Optimizing an antibody Fv against a Bacteroidales HPPK

The target is 2-amino-4-hydroxy-6-hydroxymethyldihydropteridine diphosphokinase (HPPK) from Bacteroidales, an enzyme of folate biosynthesis. The site used here is a difficult surface: acidic and basic side chains lie close together, so a charge that pairs with one neighbor may repel the next. Between them sit a few aromatic residues and exposed strand backbone, which call for shape and hydrogen bonding instead. A binder has to satisfy both. All structures and binding effects described here were computed with a model, not measured, and whether any of these designs binds is unknown.

Binder residues are marked HC or LC for heavy or light chain and numbered sequentially along each chain; residues without a chain label belong to the target.

Target sequence: MKVIVSLGSNKNQIENIEIAEKELKTFFSAIRFSTTQYTGDGYYNAVGVGETALSYDELRLHAKSLEKRLGRTDDRETIPIDVDILEQNGHCHKPEDMAREYNIILLKELE

Starting Fv, HC then LC: VH: EVQLVESGGGLVQPGGSLRLSCAASGFTLSDYWMHWVRQAPGKGLEWVASIRPDKDITSYADSVKGRFTISADTSKNTAYLQMNSLRAEDTAVYYCAREGEEGYKVLGFYYWGQGTLVTVSS VL: DIQMTQSPSSLSASVGDRVTITCRASQSIRYSLAWYQQKPGKAPKLLIYSASKLQSGVPSRFSGSRSGTDFTLTISSLQPEDFATYYCQQTSKSPGTFGQGTKVEIK

Modelled complex:
């Protein structure tokens, strides 16, 4: 079933996004990622579209573990990595994120 | 439509306990930063606690650390503020709030509940 | 904690006046600054986020700006519904601290 994932970082941005993409590939039967683009305010972003047998909760657990390992804290200014499940199996968990211009543009790369 | 409704406020004696609830509708609460902000009578806004349930992050103001606990129950789509060892200076209207979502940008608190009054008095 | 020093604590103004309220952060918060309006008995209303971004539905007479750690809320032409208390808040680090507030009164 189709899953849409967003990646973002404002610290070691390209390196951290590459690490996250590599780890995400281990949880998906197939996943493709957009290019990694500067989206303003110090952030780089990428999106992924893929398929997995994991539930939403299982994916979130993996995302949370990855974010902690890369140094995510309650610091709102420094985001080493942010891994969000935007949509899974037709259900949109993050409708505001899905509507963001940079995500729309990046997702078009994967059509 | 996003809605937040606080409940659980009331009169309590110093040293007592109270649990506030913030019932959310129109979104999945565990996917967002949720906050408690209080306002003592005639005073300004004071941030109290925050939670991002899906990322397992909580934080507290120094004035409440060790006494207050923020939590979330995903099955009820509800955030809680457990307040123990209450003091007269904890008397305030307590608001719950959710951030506006704009990816990774630091946003303000766009959605607020109506507030619930906590009075700590002998 | 990051201290937010808001000034003035109150001001008196007439309809049509240009009003300026300032906040200073005790350390760099980049653009992570929000402005709120609050009327008696009501929850605060978000006006500005990211220092200068106008929230949807907020009149264009409100604007925000940044110079280093100094932040300004400007009301270009004060309207009767703008008499309220205004707060800044840093949103950079926990705790997300608020300024002390500025009460804008009619005079």
């Amino acid at each position: 079933m189709k899953v849409i994932v967003s990646l973002g970082s404002n610290k070691n941005q390209i390196e951290n996004i590459e690490i996250a993409e590599k780890e995400l590939k281990t949880f998906f039967s197939a996943i493709r990622f957009s290019t990694t683009q500067y989206t303003g305010d110090g952030y780089y972003n990428a999106v992924g579209v893929g398929e997995t047998a994991l539930s939403y909760d299982e994916l979130r657990l993996h995302a949370k573990s990855l974010e902690k390992r890369l140094g995510r804290t309650d610091d709102r200014e420094t985001i080493p990595i942010d891994v969000d499940i935007l949509e899974q199996n037709g259900h949109c968990h993050k409708p505001e994120d899905m509507a963001r211009e940079y995500n729309i543009i990046l997702l078009k790369e994967l059509e | 439509e996003v809605q937040l409704v606080e409940s659980g406020g009331g009169l309590v004696q110093p040293g007592g306990s109270l649990r506030l609830s913030c019932a959310a509708s129109g979104f999945t609460l565990s996917d967002y930063w949720m906050h408690w902000v209080r306002q003592a009578p005639g005073k300004g806004l004071e941030w109290v606690a925050s939670i991002r349930p899906d990322k397992d992050i909580t934080s507290y103001a120094d004035s409440v650390k060790g006494r207050f606990t923020i939590s979330a129950d995903t099955s009820k789509n509800t955030a809680y503020l457990q307040m123990n060892s209450l003091r007269a200076e904890d008397t305030a209207v307590y608001y719950c709030a959710r951030e506006g979502e704009e990816g990774y940008k630091v946003l303000g608190f766009y959605y607020w509940g109506q507030g619930t009054l906590v009075t700590v008095s002998s | 904690d990051i201290q937010m020093t808001q000034s003035p604590s109150s001001l008196s103004a007439s309809v049509g006046d240009r009003v300026t309220i300032t906040c200073r952060a005790s350390q760099s918060i980049r653009y992570s600054l929000a402005w709120y309006q609050q009327k008696p008995g009501k929850a605060p209303k978000l006006l500005i986020y990211s220092a200068s971004k106008l929230q949807s539905g907020v009149p264009s007479r409100f604007s925000g700006s940044r110079s280093g750690t100094d932040f300004t809320l400007t009301i270009s032409s004060l309207q009767p519904e703008d008499f309220a208390t205004y707060y800044c808040q840093q949103t950079s680090k926990s705790p997300g601290t608020f300024g002390q507030g500025t009460k804008v009164e009619i005079k």

The first variant combined four substitutions: HC E102Y, HC Y104W, HC Y111V and LC T91H. In the parent, HC Y104 was the main contact of the four, lying against G8, Y43, N45 and D82 and hydrogen bonding to N45 through its side chain and to Y43 through its backbone. The other three made only slight contacts. The variant was predicted to bind more weakly, and the parent was kept. Its modelled pose was too uncertain to read new contacts from, so the cause stays open.

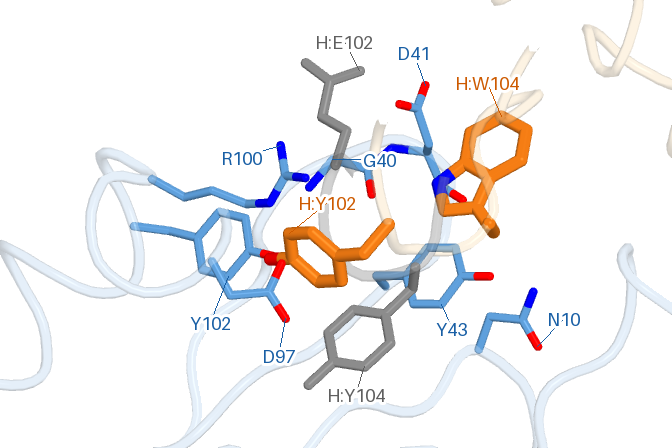
HC Y104W and HC E102Y laid onto the parent's pose, near D41, Y43 and Y102; the old side chains are gray, the new ones orange and the target's residues blue. Each close-up shows one of several predicted models, with close polar atoms joined by dashes; the text follows the consensus of the predictions, so the two can differ.

The second variant carried HC Y104R, LC S92L and LC K93L. HC Y104 had the contacts just described, LC S92 touched E77, and LC K93 formed a salt bridge with D75. This variant was predicted to bind more tightly and became the new parent. The side chain of HC R104 hydrogen bonded to T39, N45 and the backbone of T39 and G40, while also lying against Y43 and Y102. LC L92 kept to E77 and gained a backbone hydrogen bond with R76; LC L93 touched D75 without a charge. The pose shifted too, so credit cannot be divided, but arginine's several hydrogen bonding groups probably suited the exposed strand backbone.

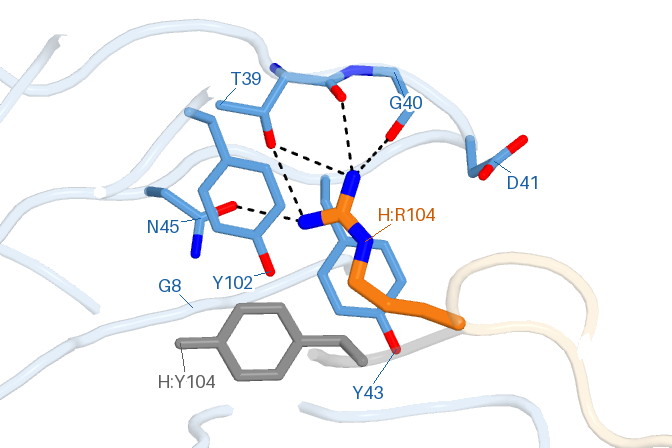
HC Y104R near T39, G40, Y43, N45 and Y102.

Next came HC W33Y, HC R52K, LC T91L and LC L93F. HC W33 lay against R76, HC R52 sat near the like charge of K94, LC T91 grazed R76, and LC L93 touched D75. The predicted effect was positive, and all four substitutions were carried forward. Three positions kept essentially the same contacts, whereas LC F93 now reached D74 as well as D75. The larger aromatic surface is a plausible contributor, though the substitutions were not tested apart.

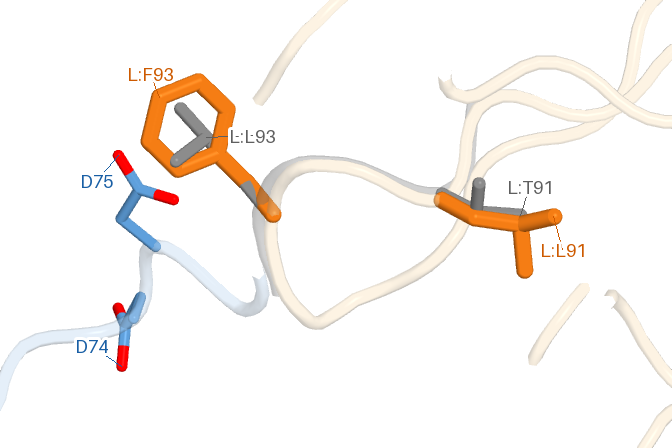
LC L93F and LC T91L near D74 and D75.

The next variant changed HC Y33F, LC R30L and LC S94D. HC Y33 rested on R76, LC R30 formed salt bridges with D75 and E77, and LC S94 was only lightly in touch with D74 and R76. The variant was predicted to destabilize the complex strongly, and the parent stayed. The binder settled in a different pose, in which LC L30 lay against Q37, E101, Y102 and I105, and the other two positions had no steady contact. Leucine cannot replace arginine's charge pairing, which may have helped to unseat the original pose.

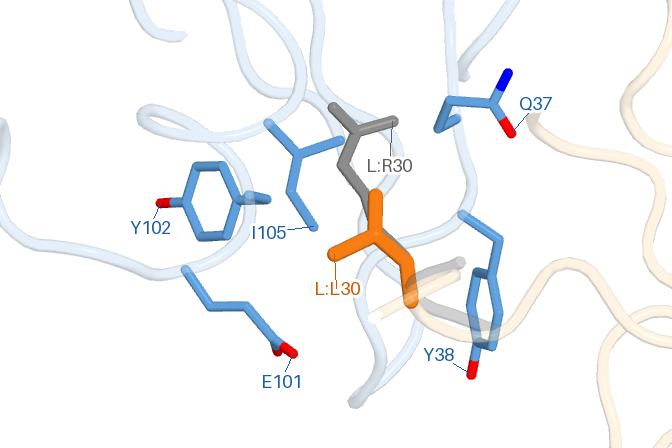
LC R30L with the old binder laid onto the new pose, near Q37, E101, Y102 and I105.

HC F27R, HC D54Y and LC L92R followed. HC F27 made slight contact with E96. HC D54 hydrogen bonded to R60 through its backbone and paired with K94, although it also sat near the like charge of D84. LC L92 lay against E77 and shared a backbone hydrogen bond with R76. The variant was predicted to bind more weakly and was not adopted, despite new salt bridges from HC R27 to E96 and from LC R92 to D75 and E77. HC Y54 kept its backbone bond to R60 and gained a side-chain bond to the backbone of I85, but its charge pair with K94 was gone, as was the salt bridge from HC D56 to R60. Those lost charge pairs may have outweighed the gains.

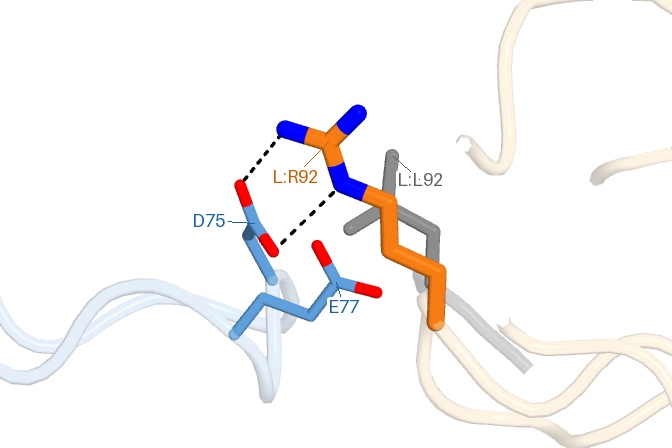
LC L92R near D75 and E77.

A smaller variant paired LC R30K with LC L92D. LC R30 bridged D75 and E77, while LC L92 had the contacts given above. The predicted effect was strongly negative, so the parent remained. LC K30 kept its salt bridge with D75 and gained a hydrogen bond to T78, but only touched E77. LC D92 retained the backbone bond with R76 while bringing a negative charge close to E77; that repulsion is a likely part of the loss.

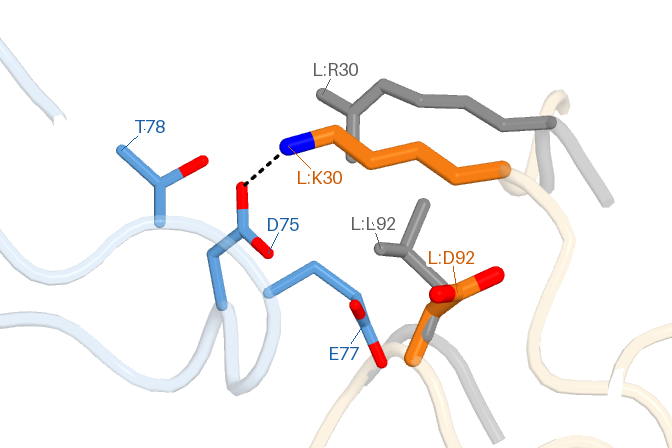
LC L92D and LC R30K near D75, E77 and T78.

The following variant held HC F27Y, HC I57E, LC F93T and LC S94R. HC F27 and HC I57 were slight neighbors of E96 and R72, LC F93 covered D74 and D75, and LC S94 lightly met D74 and R76. It was predicted to bind far more weakly, and the parent was retained. HC E57 gained a salt bridge with R72 and LC R94 one with D74, though LC R94 also approached the like charge of R76. LC T93 no longer reached D75. The contacts do not account for so large a loss.

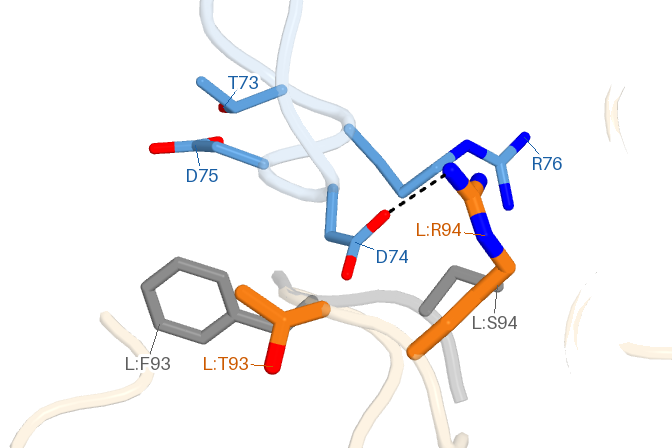
LC F93T and LC S94R near D74, D75 and R76.

Then HC D54E, HC I57F and HC G103A were combined. HC D54 made its backbone bond to R60 and its salt bridge with K94; HC I57 and HC G103 lay at the edge of R72 and D41. The variant was predicted to destabilize the complex by a large margin, leaving the parent in place. HC E54 reproduced the contacts of the aspartate, HC F57 found no steady partner, and HC A103 made slight contact with R100. Elsewhere, HC D31 lost its salt bridge with K94, and HC K55 lost its hydrogen bond to the backbone of V83. These losses could matter, but nothing shows which substitution caused them.

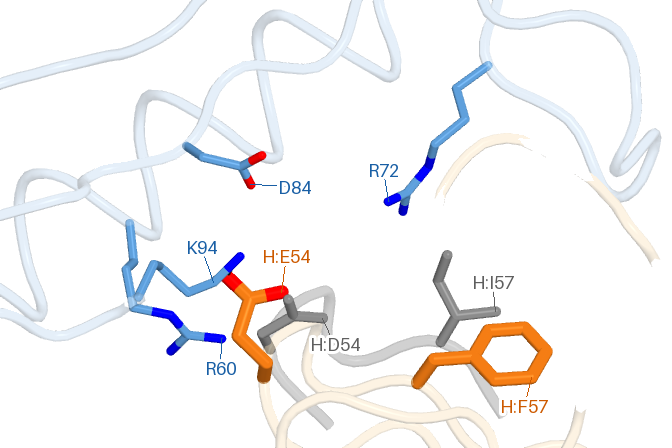
HC D54E and HC I57F near R60, R72, D84 and K94.

HC E99D and LC S32R were tried together. HC E99 formed a salt bridge with R76, and LC S32 hydrogen bonded to E77. The predicted effect was strongly negative, and neither substitution was kept. Yet HC D99 held its salt bridge, and LC R32 formed a new one with E77. By contacts alone the variant looks no poorer, so the result is unexplained.

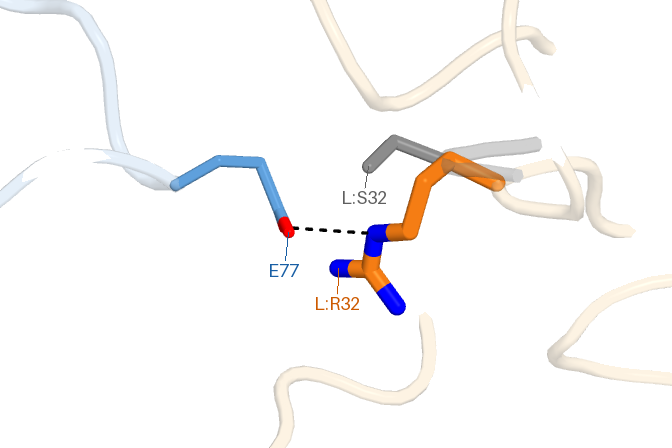
LC S32R near E77.

Another variant brought HC P53Q, HC R104Y and HC V106P. HC P53 only brushed R60, HC R104 bonded to T39, N45 and the backbone of T39 and G40, and HC V106 lay against R76. It was predicted to bind far more weakly than the parent, which was kept. HC Y104 regained contact with Y43, D82 and N45 but left T39 and G40 without their hydrogen bonds, and HC P106 had little hold on R76. The pose shifted as well, and HC D56 lost its salt bridge with R60. The missing bonds at HC 104 are one probable factor among several.

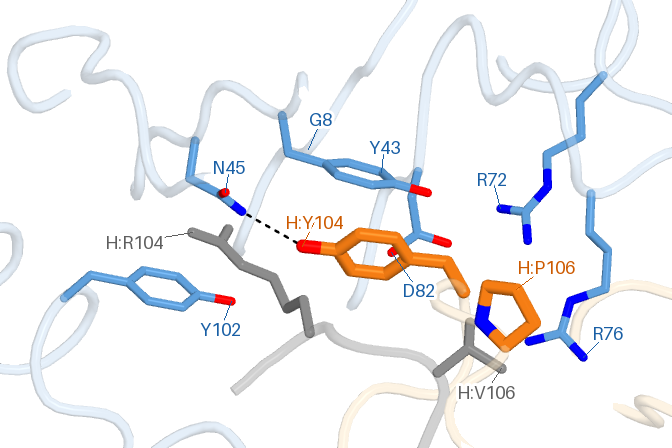
HC R104Y and HC V106P with the old binder laid onto the new pose, near Y43, N45, R76 and D82.

HC E101N, HC R104K, HC V106T and LC R30K came next. HC E101 faced the like charge of E96; HC R104, HC V106 and LC R30 had the contacts already described. The variant was predicted to destabilize the complex severely, and the parent stayed. HC K104 only grazed Y43, while HC N101 and HC T106 had no steady contact. LC K30 still paired with D75. Lysine kept the positive charge at HC 104, yet none of arginine's hydrogen bonds, which suggests that charge alone was not enough there.

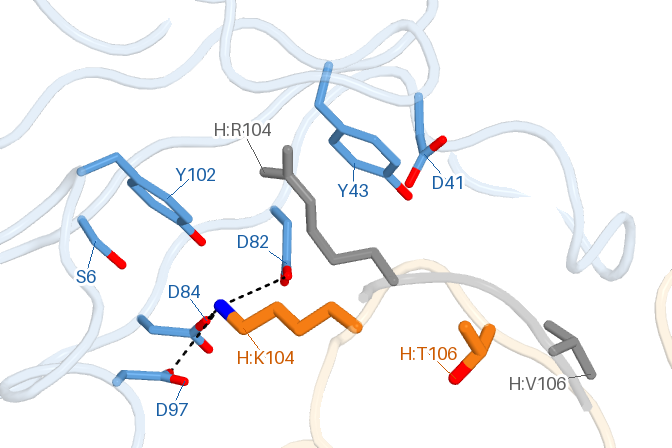
HC R104K and HC V106T near D41, Y43, D82 and Y102.

A simpler pair was HC R104F with LC S94A. HC R104 again had its hydrogen bonds to the strand, and LC S94 its slight contact with D74 and R76. The variant was predicted to bind more weakly, and the parent was retained. HC F104 lay against Y43 and D82, and LC A94 had no steady contact. Phenylalanine offers aromatic surface but no side-chain hydrogen bonds, a likely reason for the loss, given how little LC S94 had contributed.

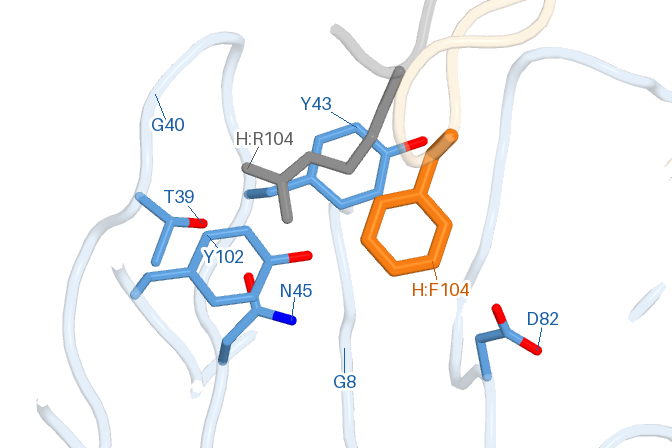
HC R104F near T39, G40, Y43, N45 and D82.

HC D31N and LC G96L were then joined. HC D31 formed a salt bridge with K94 but sat close to the like charge of E96; LC G96 had no steady contact. This variant was predicted to stabilize the complex and became the new parent. The side chain of HC N31 bonded to the backbone of H93 and still touched K94, while LC L96 lay against R76. HC T28 gained a hydrogen bond to E96, though HC Y32 lost one. Relief from repulsion at E96 may have helped, but the share of LC G96L is unknown.

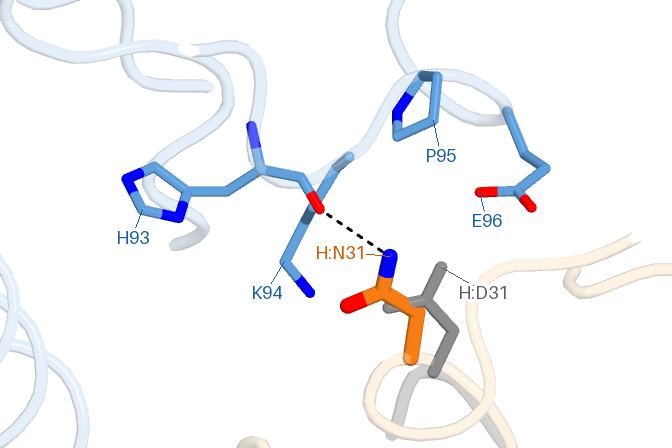
HC D31N near H93, K94, P95 and E96.

The next variant contained HC I57S, HC R104V, LC S32R and LC L96Q. HC I57 brushed R72, LC S32 bonded to E77, and LC L96 covered R76. HC R104 held T39 and the backbone of G40, and its own backbone now bonded to Y43. The predicted effect was strongly negative, so the parent was kept. HC V104 touched Y43, I79 and D82, LC R32 only grazed D41, and LC Q96 had a weaker hold on R76. The pose shifted, and LC R30 lost its salt bridge with D75. Valine's side chain cannot hydrogen bond, which probably cost the strand contacts.

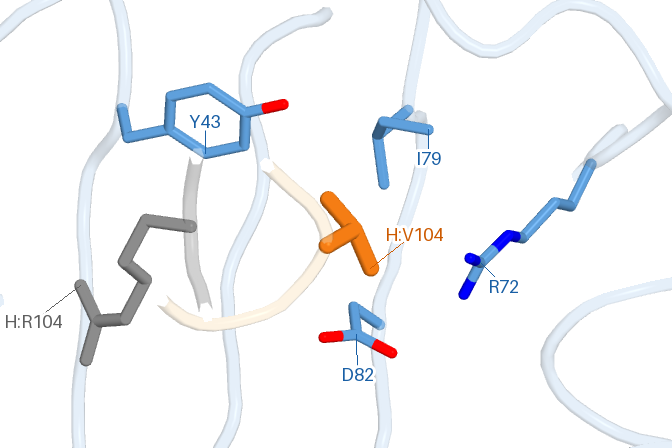
HC R104V with the old binder laid onto the new pose, near Y43, R72, I79 and D82.

The last variant combined HC D54E, HC D56N and LC L92F. HC D54 paired with K94, HC D56 formed salt bridges with R60 and K64, and LC L92 lay against E77 with its backbone bonded to R76. It was predicted to bind far more weakly, and the parent stood. No reliable pose emerged, so the contacts cannot explain the loss.

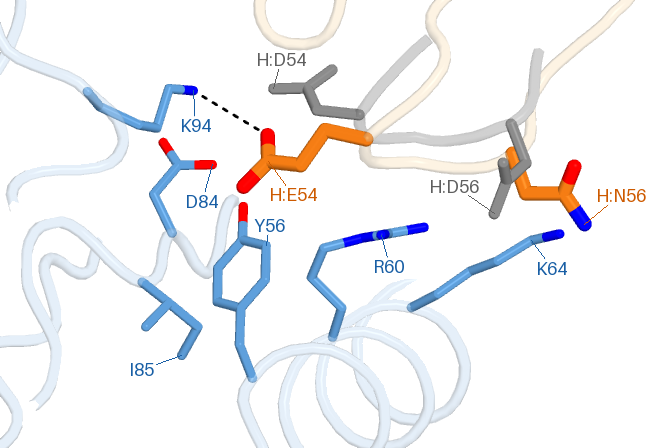
HC D54E and HC D56N near R60, K64, D84 and K94.

The best design overall was therefore the one that introduced HC D31N and LC G96L, on top of the substitutions carried forward earlier. It was predicted to bind far more tightly than the starting Fv.

Final Fv, HC then LC: VH: EVQLVESGGGLVQPGGSLRLSCAASGFTLSNYYMHWVRQAPGKGLEWVASIKPDKDITSYADSVKGRFTISADTSKNTAYLQMNSLRAEDTAVYYCAREGEEGRKVLGFYYWGQGTLVTVSS VL: DIQMTQSPSSLSASVGDRVTITCRASQSIRYSLAWYQQKPGKAPKLLIYSASKLQSGVPSRFSGSRSGTDFTLTISSLQPEDFATYYCQQLLFSPLTFGQGTKVEIK

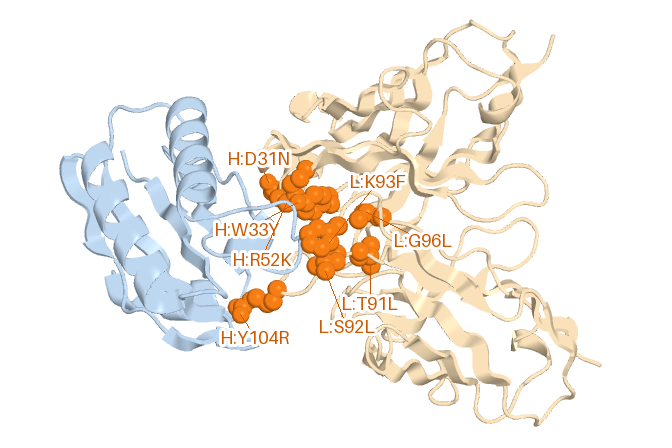
The whole final complex, with the target pale blue, the binder pale orange, and the side chains that differ from the start as orange spheres.

What this target wants, as far as the predictions go, is a few well-placed polar groups with compact hydrophobic cover beside them. At HC 104 they favor arginine, which bonds to T39 and the backbone of G40; tyrosine, lysine, phenylalanine and valine all fared worse in its place, though always alongside other substitutions. At HC 31, asparagine is favored over aspartate near E96, with the same caution. Acidic residues at HC 54 and HC 56 answer K94, R60 and K64, and both variants with glutamate at HC 54 did poorly, so length may matter as well as charge. HC K55, never changed, pairs with E67, D82 and D84 and is sensibly left alone.

On the light chain, LC R30 pairs with D75 and E77, and variants with leucine or lysine there lost ground. Leucine is favored at LC 92, where aspartate faces repulsion from E77 and neither arginine nor phenylalanine helped. Phenylalanine at LC 93 and leucine at LC 96 cover D74, D75 and R76. HC V106 also lies against R76, and variants with proline or threonine there did worse. LC S32 is best kept, since both variants with arginine there fell far behind. The wider caution is that a new salt bridge did not guarantee a better prediction: several variants gained one and still lost.